# Varying a minibinder against an ANR family transcriptional regulator

Our target is an ANR family transcriptional regulator from Enterobacterales.

Target sequence: MSNLYYEEANHAVEMERQCHKVAEYAWTRAAQYAKNPKNKAYALGRALLNSKRHSLDERYWLLKLEGQRLHAEQKQKKAIADALQAYLCEEKVS

Starting minibinder: MTEKEFIKEFEELFGEAIELAEDEIEFTKHEVDQETLDKMKELLEKFIKASKGESFEEQIDNMGEFMEEFEELLDEPTERKPFFDDDEED

This is the structural model for those sequences.
């Protein structure tokens, strides 16, 4: 088969929907098969873009977790403040 | 991480995602997902507006709405035509 570039590039596109890190590796392999310098440069560029997307996904996941933690902290602080306020109001009545 | 640091990091992440989408469109020379790029810019504008002058509780609630939409945009394919035709069919 003289079109190993097409086979690997199509595989890389499929992997972009599943895992950008795997897609990066697949585009790098496609670049090794490319006979046309334009296709080689394109595959290397797509590999770089998938590497950057993977990095963004990792940062997003970590930041999402931190946001959840901060939200939980805020809810706990409010619950403690409400409980203290209720206690103080009850003590003043007595 | 402080609440102000969290908001700044999230804004930077949005900006980087937009820059990456712009690079993808320019690099591929395809009309891929211009609608997606426009949506990312709209979300960033809404996020910046929502992140200012409001309590952190309200900012977090608003961010929940934006995070789901932003995550969906990050998962969208960035290319529908994955490569040039092979014009070196020697």
């Amino acid at each position: 088969m003289s079109n190993l570039y097409y086979e690997e590039a199509n595989h890389a596109v499929e992997m972009e929907r599943q895992c950008h890190k795997v897609a990066e590796y697949a585009w790098t392999r496609a670049a090794q098969y490319a006979k046309n310098p334009k296709n080689k440069a394109y595959a290397l560029g797509r590999a770089l873009l998938n590497s950057k997307r993977h990095s963004l996904d990792e940062r997003y996941w970590l930041l999402k977790l931190e946001g959840q933690r901060l939200h939980a902290e805020q809810k706990q602080k409010k619950a403690i403040a409400d409980a203290l306020q209720a206690y103080l109001c009850e003590e003043k009545v007595s | 991480m402080t609440e102000k640091e969290f908001i700044k990091e999230f804004e930077e992440l949005f900006g980087e995602a937009i820059e990456l989408a712009e690079d993808e469109i320019e690099f591929t020379k395809h009309e891929v997902d211009q609608e997606t790029l426009d949506k990312m810019k709209e979300l960033l504008e809404k996020f910046i507006k929502a992140s200012k002058g409001e309590s952190f509780e309200e900012q977090i609630d608003n961010m929940g709405e934006f995070m789901e939409e932003f995550e969906e945009l990050l998962d969208e394919p960035t290319e529908r035509k994955p490569f040039f035709d092979d014009d070196e069919e020697d």

Every structure and binding outcome here is computed, and none is measured.

## 1. L13E, L20I, F27N and P82D

By the model's reckoning, this variant is a far weaker binder than the parent sequence, our starting design. It finds no reliable pose. Binder L13 had rested against target L56, R59 and Y60, L20 against K52, R53 and L56, F27 against Y42 through L49, and P82 against V13 and W27. Making three of these polar plausibly costs hydrophobic burial, but we cannot single one out.

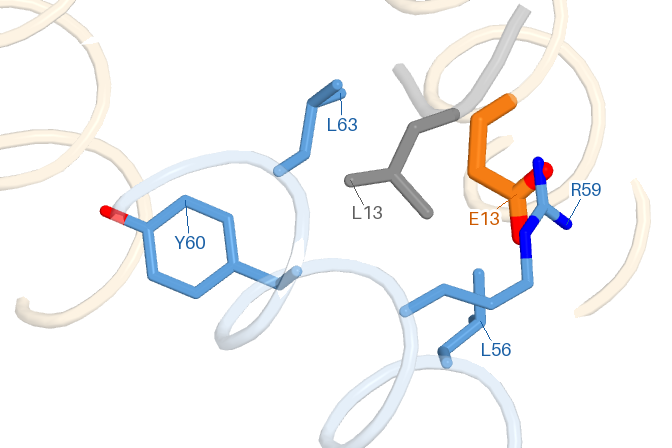
L13E laid onto the earlier pose near target L56, R59, Y60 and L63, with the old side chain gray, the new one orange and target residues blue. Dashes in these pictures mark polar contacts in a single prediction; the description keeps to bonds found in a majority of the models.

## 2. P82N

Following P82N, the binder is predicted to bind about as strongly as before. The loop proline touched target V13 and W27 and made a backbone hydrogen bond to Y42; asparagine only grazes N10. Those contacts appear dispensable, and we keep the parent sequence.

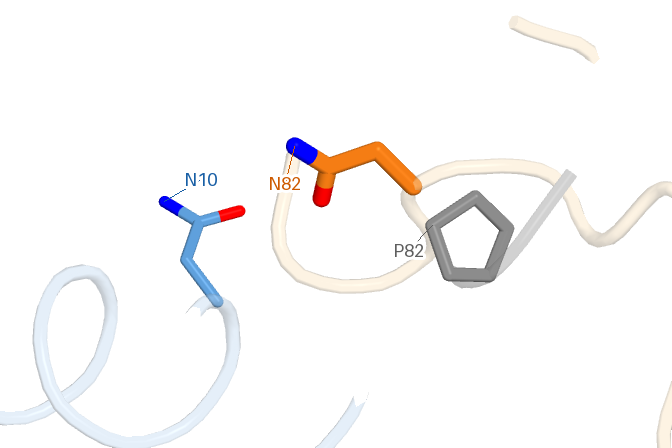
P82N near target N10, with the old binder laid onto the new pose.

## 3. D87Y

Carrying D87Y, the binder is expected to bind like the parent sequence. This loop aspartate brushed target N36, and tyrosine merely brushes N3, so the ring seems to find little to bury itself against.

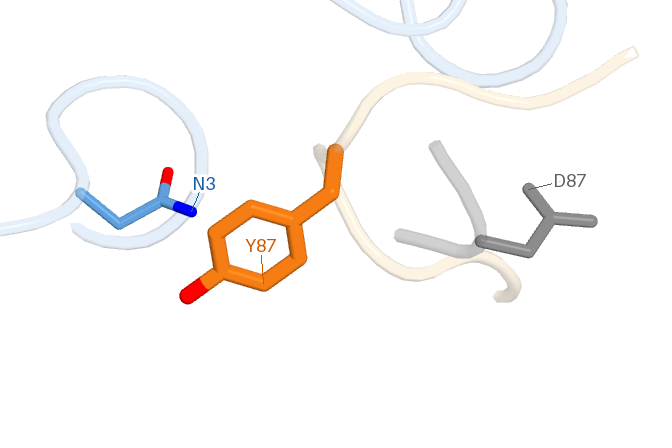
D87Y near target N3, with the old binder laid onto the new pose.

## 4. E71Q and E88L

This variant is no different from the parent sequence in predicted binding. In the binder's third helix, position 71 trades a faint contact with target Y60 for one with D57. Loop position 88 gives up its light touch on target K35, N36 and P37.

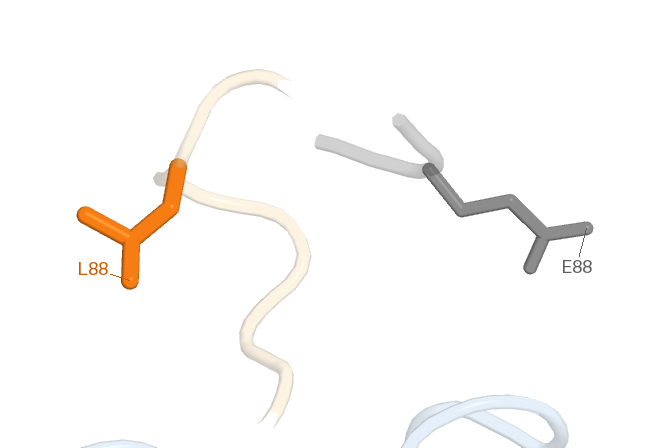
E88L, with the old binder laid onto the new pose and no target residue close enough to draw.

## 5. E88R

In the model, E88R seems not to matter for binding. Arginine also loses the glutamate's glancing contacts, while binder D85 gains a salt bridge to target K38. With three different charges tolerated, position 88 looks peripheral.

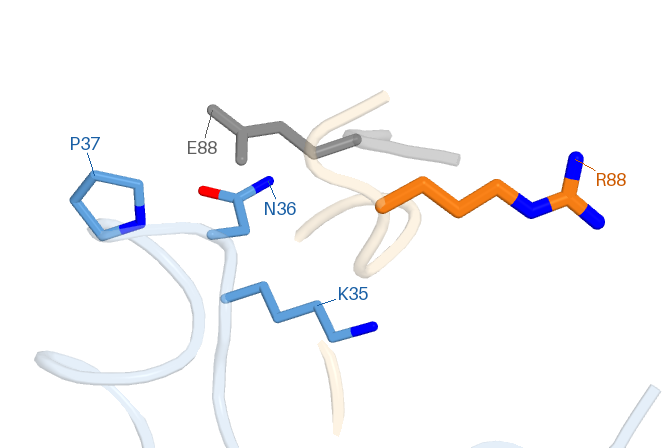
E88R with target K35, N36 and P37.

## 6. E71Q, P82N, F84A and D87K

Following these substitutions, computed binding is essentially unaltered. Binder Q71 settles against target Y60, N82 moves to R46, and K87 skims Y6 and N39. Alanine at 84 loses the ring's contact with target K38. The binder's tail apparently rearranges at little cost.

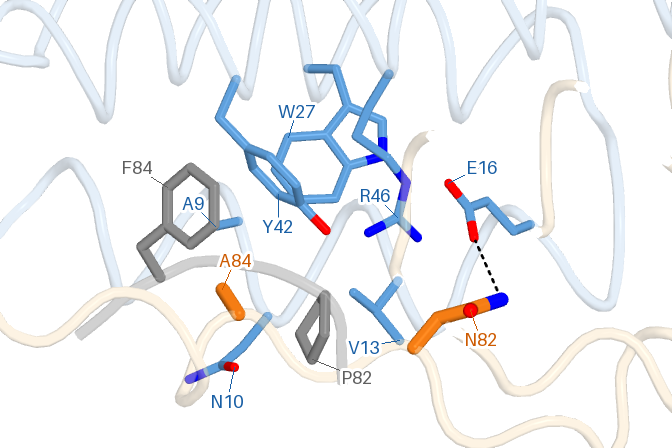
P82N and F84A with target A9, N10, V13, E16, W27, Y42 and R46.

## 7. E16Q and F27L

By the model's reckoning, this variant is about as good a binder as the parent sequence. In the binder's first helix, Q16 replaces a salt bridge to target R59 with a hydrogen bond. L27 covers target Y42, G45, R46 and L49 just as phenylalanine did, suggesting that this patch does not require a ring.

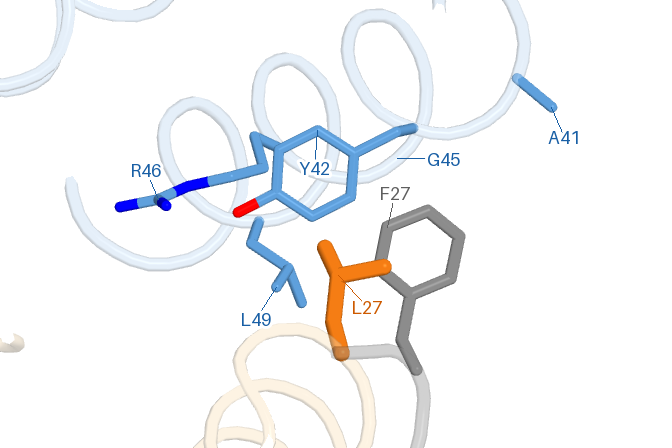
F27L with target A41, Y42, G45, R46 and L49.

## 8. L13W

Following L13W, the binder is expected to bind about as strongly as before. Tryptophan keeps leucine's contacts with target L56, R59 and Y60, reaches L63 and hydrogen-bonds to the L56 backbone. Notice that extra contacts need not bring a gain. Our parent sequence is still the starting design.

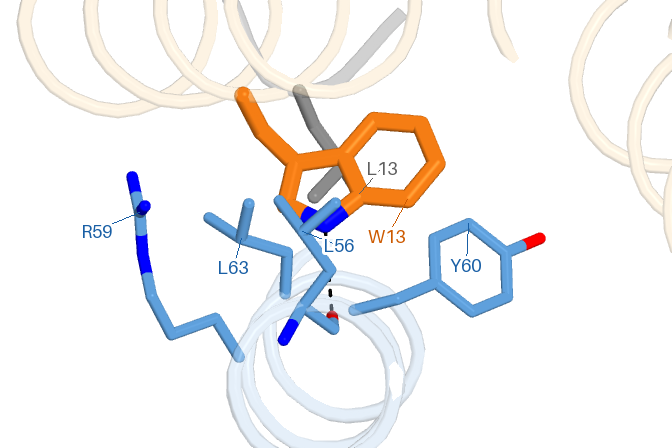
L13W with target L56, R59, Y60 and L63.

## 9. L74Y

Carrying L74Y, the binder is predicted to bind better than the parent sequence. From the third helix, leucine scarcely reached target R53, whereas tyrosine lies against it. A flat ring suits arginine's side chain, which may explain the gain. We carry L74Y forward.

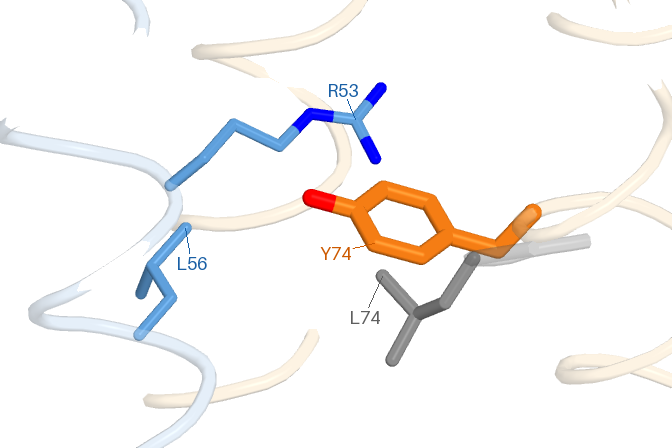
L74Y near target R53 and L56, with the old binder laid onto the new pose.

## 10. E71V and Y74N

This variant is no different from the new parent sequence in modelled binding. Yet binder position 71 loses a hydrogen bond to target Y60, and 74 leaves R53. The contacts don't explain this tolerance, and it tempers our reading of the tyrosine. We keep Y74.

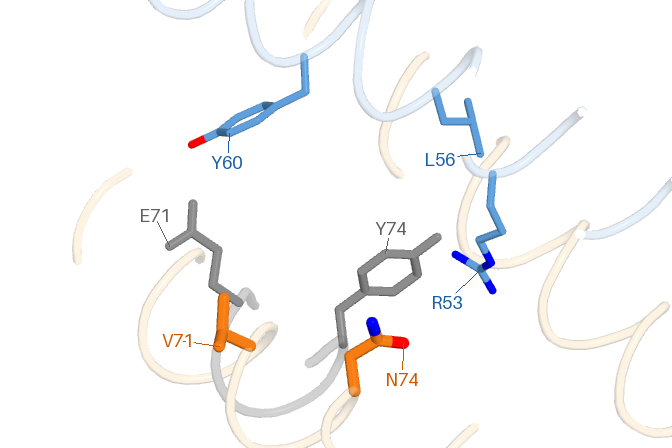
Y74N and E71V with target R53, L56 and Y60.

## 11. R80A

R80A seems not to matter for predicted binding. The loop arginine only grazed target V13 and R46, and alanine grazes those and Y42. The long, charged side chain was probably contributing little.

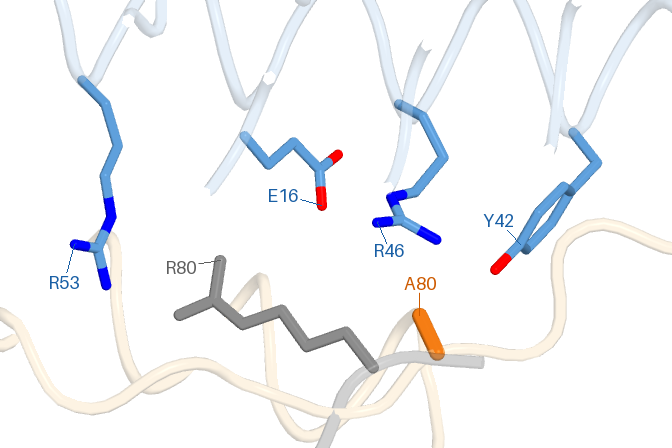
R80A with target E16, Y42, R46 and R53.

## 12. F84S

Following F84S, modelled binding is about unchanged. In this parent sequence, binder F84 sits against target Y5, Y6 and A9. Serine largely lets go, but binder F83 moves onto Y5 and Y6, perhaps compensating.

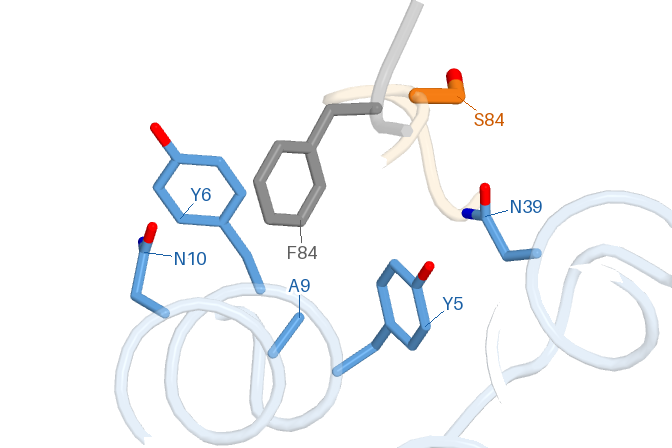
F84S with target Y5, Y6, A9, N10 and N39.

## 13. D61N, E71Q, D75F and T78S

By the model's reckoning, this variant is a stronger binder than the parent sequence. Binder positions 61, 75 and 78 had no lasting target contact. Now F75 brushes target D57 and S78 makes a backbone hydrogen bond to R17, while N61 stays clear and Q71 loses the hydrogen bond to Y60. The new bond or the reduced negative charge could help, but neither is isolated. All four substitutions go forward.

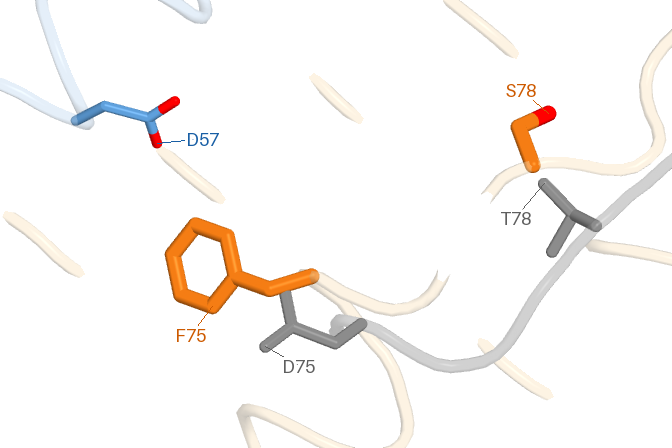
T78S and D75F with target D57.

## 14. L13I and Y74R

Following these substitutions, the binder is predicted to bind more weakly. Binder I13 keeps target R59 but trades Y60 for L63. Where tyrosine lay against target R53 and made a backbone hydrogen bond, R74 brings a like charge, and the pose shifts. Since asparagine was tolerated here, repulsion is a likelier cause than losing the ring, though L13I may contribute.

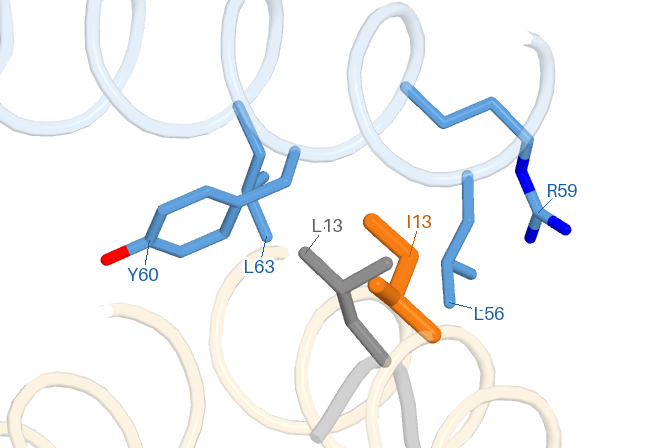
L13I with target L56, R59, Y60 and L63.

## 15. E24D, Q71L, F83Y and F84I

Carrying these substitutions, the binder is expected to bind worse than the parent sequence. In the first helix, the shorter D24 still touches target L49 but loses the salt bridge to R53. Binder L71 leans on target Y60, Y83 switches its backbone hydrogen bond from Y42 to Y5, and I84 retains only Y6. Positions 71 and 84 have tolerated change, so we might suspect 24, without ruling out 83.

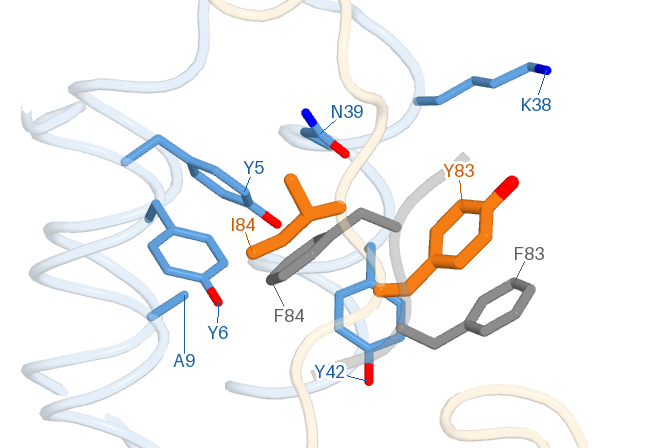
F84I and F83Y with target Y5, Y6, A9, K38, N39 and Y42.

## 16. Y74W and E89S

This variant is a stronger predicted binder than the parent sequence. Binder W74 keeps tyrosine's contacts with target R53, spreads onto H20 and L56, and hydrogen-bonds to D57. In the tail, position 89 just swaps a faint contact with target N36 for N3. The broad indole with its NH donor is the likelier contributor, although it is not isolated. We carry both forward.

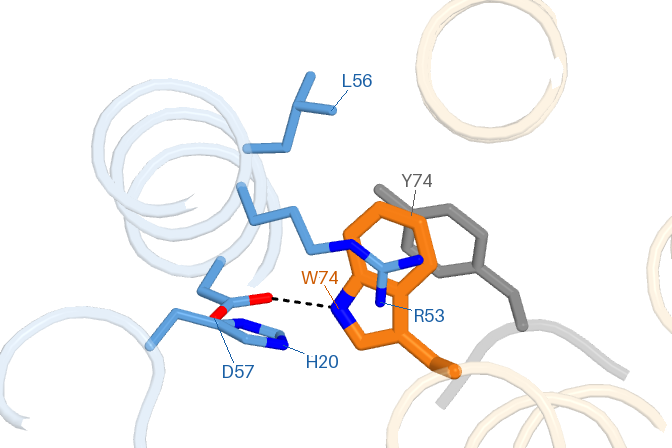
Y74W with target H20, R53, L56 and D57.

## 17. E16V, E57M, W74Y and D90Q

In the model, this combination seems to hurt binding badly. Binder V16 loses the salt bridge to target R59, and M57 stays against target H71 but cannot keep glutamate's hydrogen bond. Binder Y74 abandons tryptophan's site for target L49, and the pose shifts. Position 90 stays out of contact. Several polar links vanish together, so the cost may be shared.

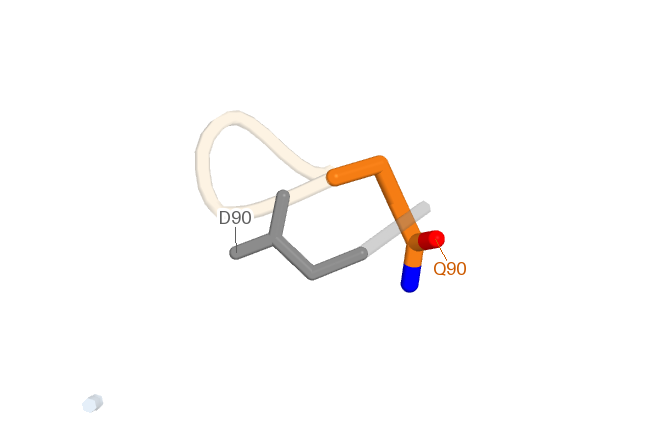
D90Q, with the old binder laid onto the new pose and no target residue close enough to draw.

## 18. E3L, F14I, W74I and D85N

Following these substitutions, predicted binding is reduced. Binder I74 touches target L56 and Y60 but makes neither of tryptophan's hydrogen bonds, and I14 loses phenylalanine's contact with Y60. Binder positions 3 and 85 only skim the target, before and after. The two lost rings are plausible causes.

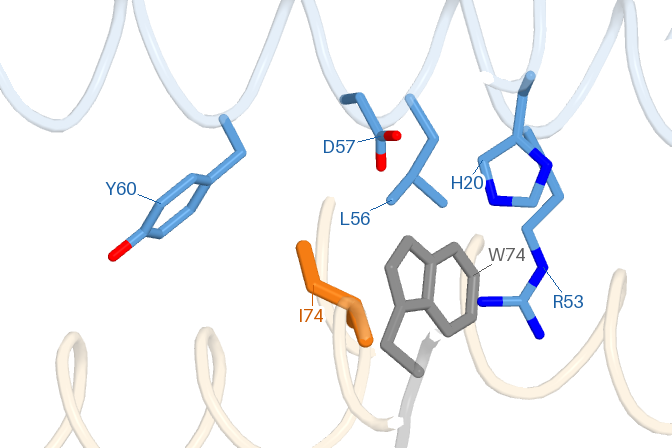
W74I with target H20, R53, L56, D57 and Y60.

## 19. E24D and E31V

By the model's reckoning, this variant is a far weaker binder than the parent sequence. This time binder D24 keeps the salt bridge to target R53, but binder W74 loses its hydrogen bonds to R53 and D57. In the second helix, position 31 gains a contact with target R46, while binder F27 loses its own. Either substitution might be unsettling these neighboring contacts.

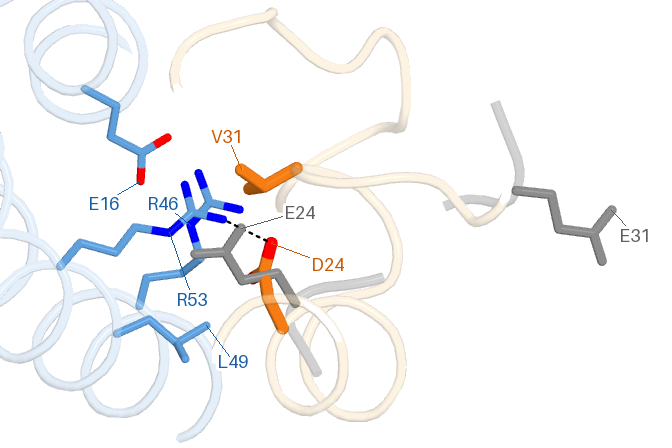
E24D and E31V with target E16, R46, L49 and R53.

## What this target wants

Our best design is variant 16, carrying D61N, E71Q, L74W, D75F, T78S and E89S. It is predicted to bind far better than the start, with a confidently modelled interface.

Final sequence: MTEKEFIKEFEELFGEAIELAEDEIEFTKHEVDQETLDKMKELLEKFIKASKGESFEEQINNMGEFMEEFQELWFEPSERKPFFDDDESD

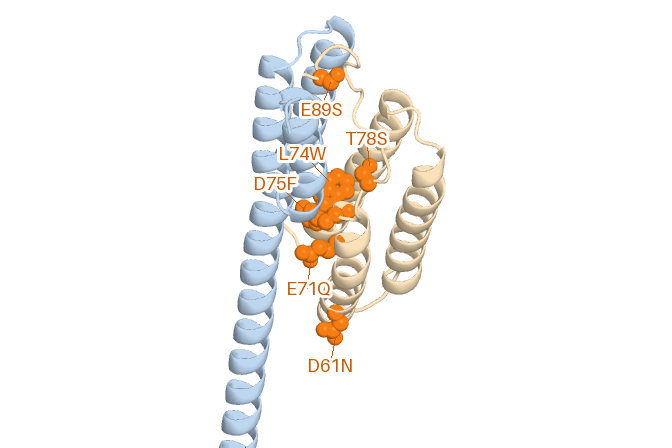
The final complex, with the target pale blue, the binder pale orange and side chains that differ from the start as orange spheres.

The predictions favor a hydrophobic stripe along the binder's first helix, with F6, F10, L13, F14, L20 and F27 covering the target from Y42 to L70. Tryptophan is tolerated at 13, and leucine at 27. Beside the stripe, they favor a polar partner at 16 for target R59 and glutamate at 24 for R53.

In the binder's third helix, they favor a large aromatic at 74, preferably tryptophan, against target H20, R53, L56 and D57. Binder F56, E57 and I60 meet target H71 in the best design, though none is varied alone. The tail accepts many side chains with little predicted effect.

The changes to avoid all come from combined substitutions, so treat them as inferences: polar residues in the stripe, aspartate at 24, a positive charge at 74 beside target R53, and loss of the hydrogen-bonding side chains at 16, 57 and 74.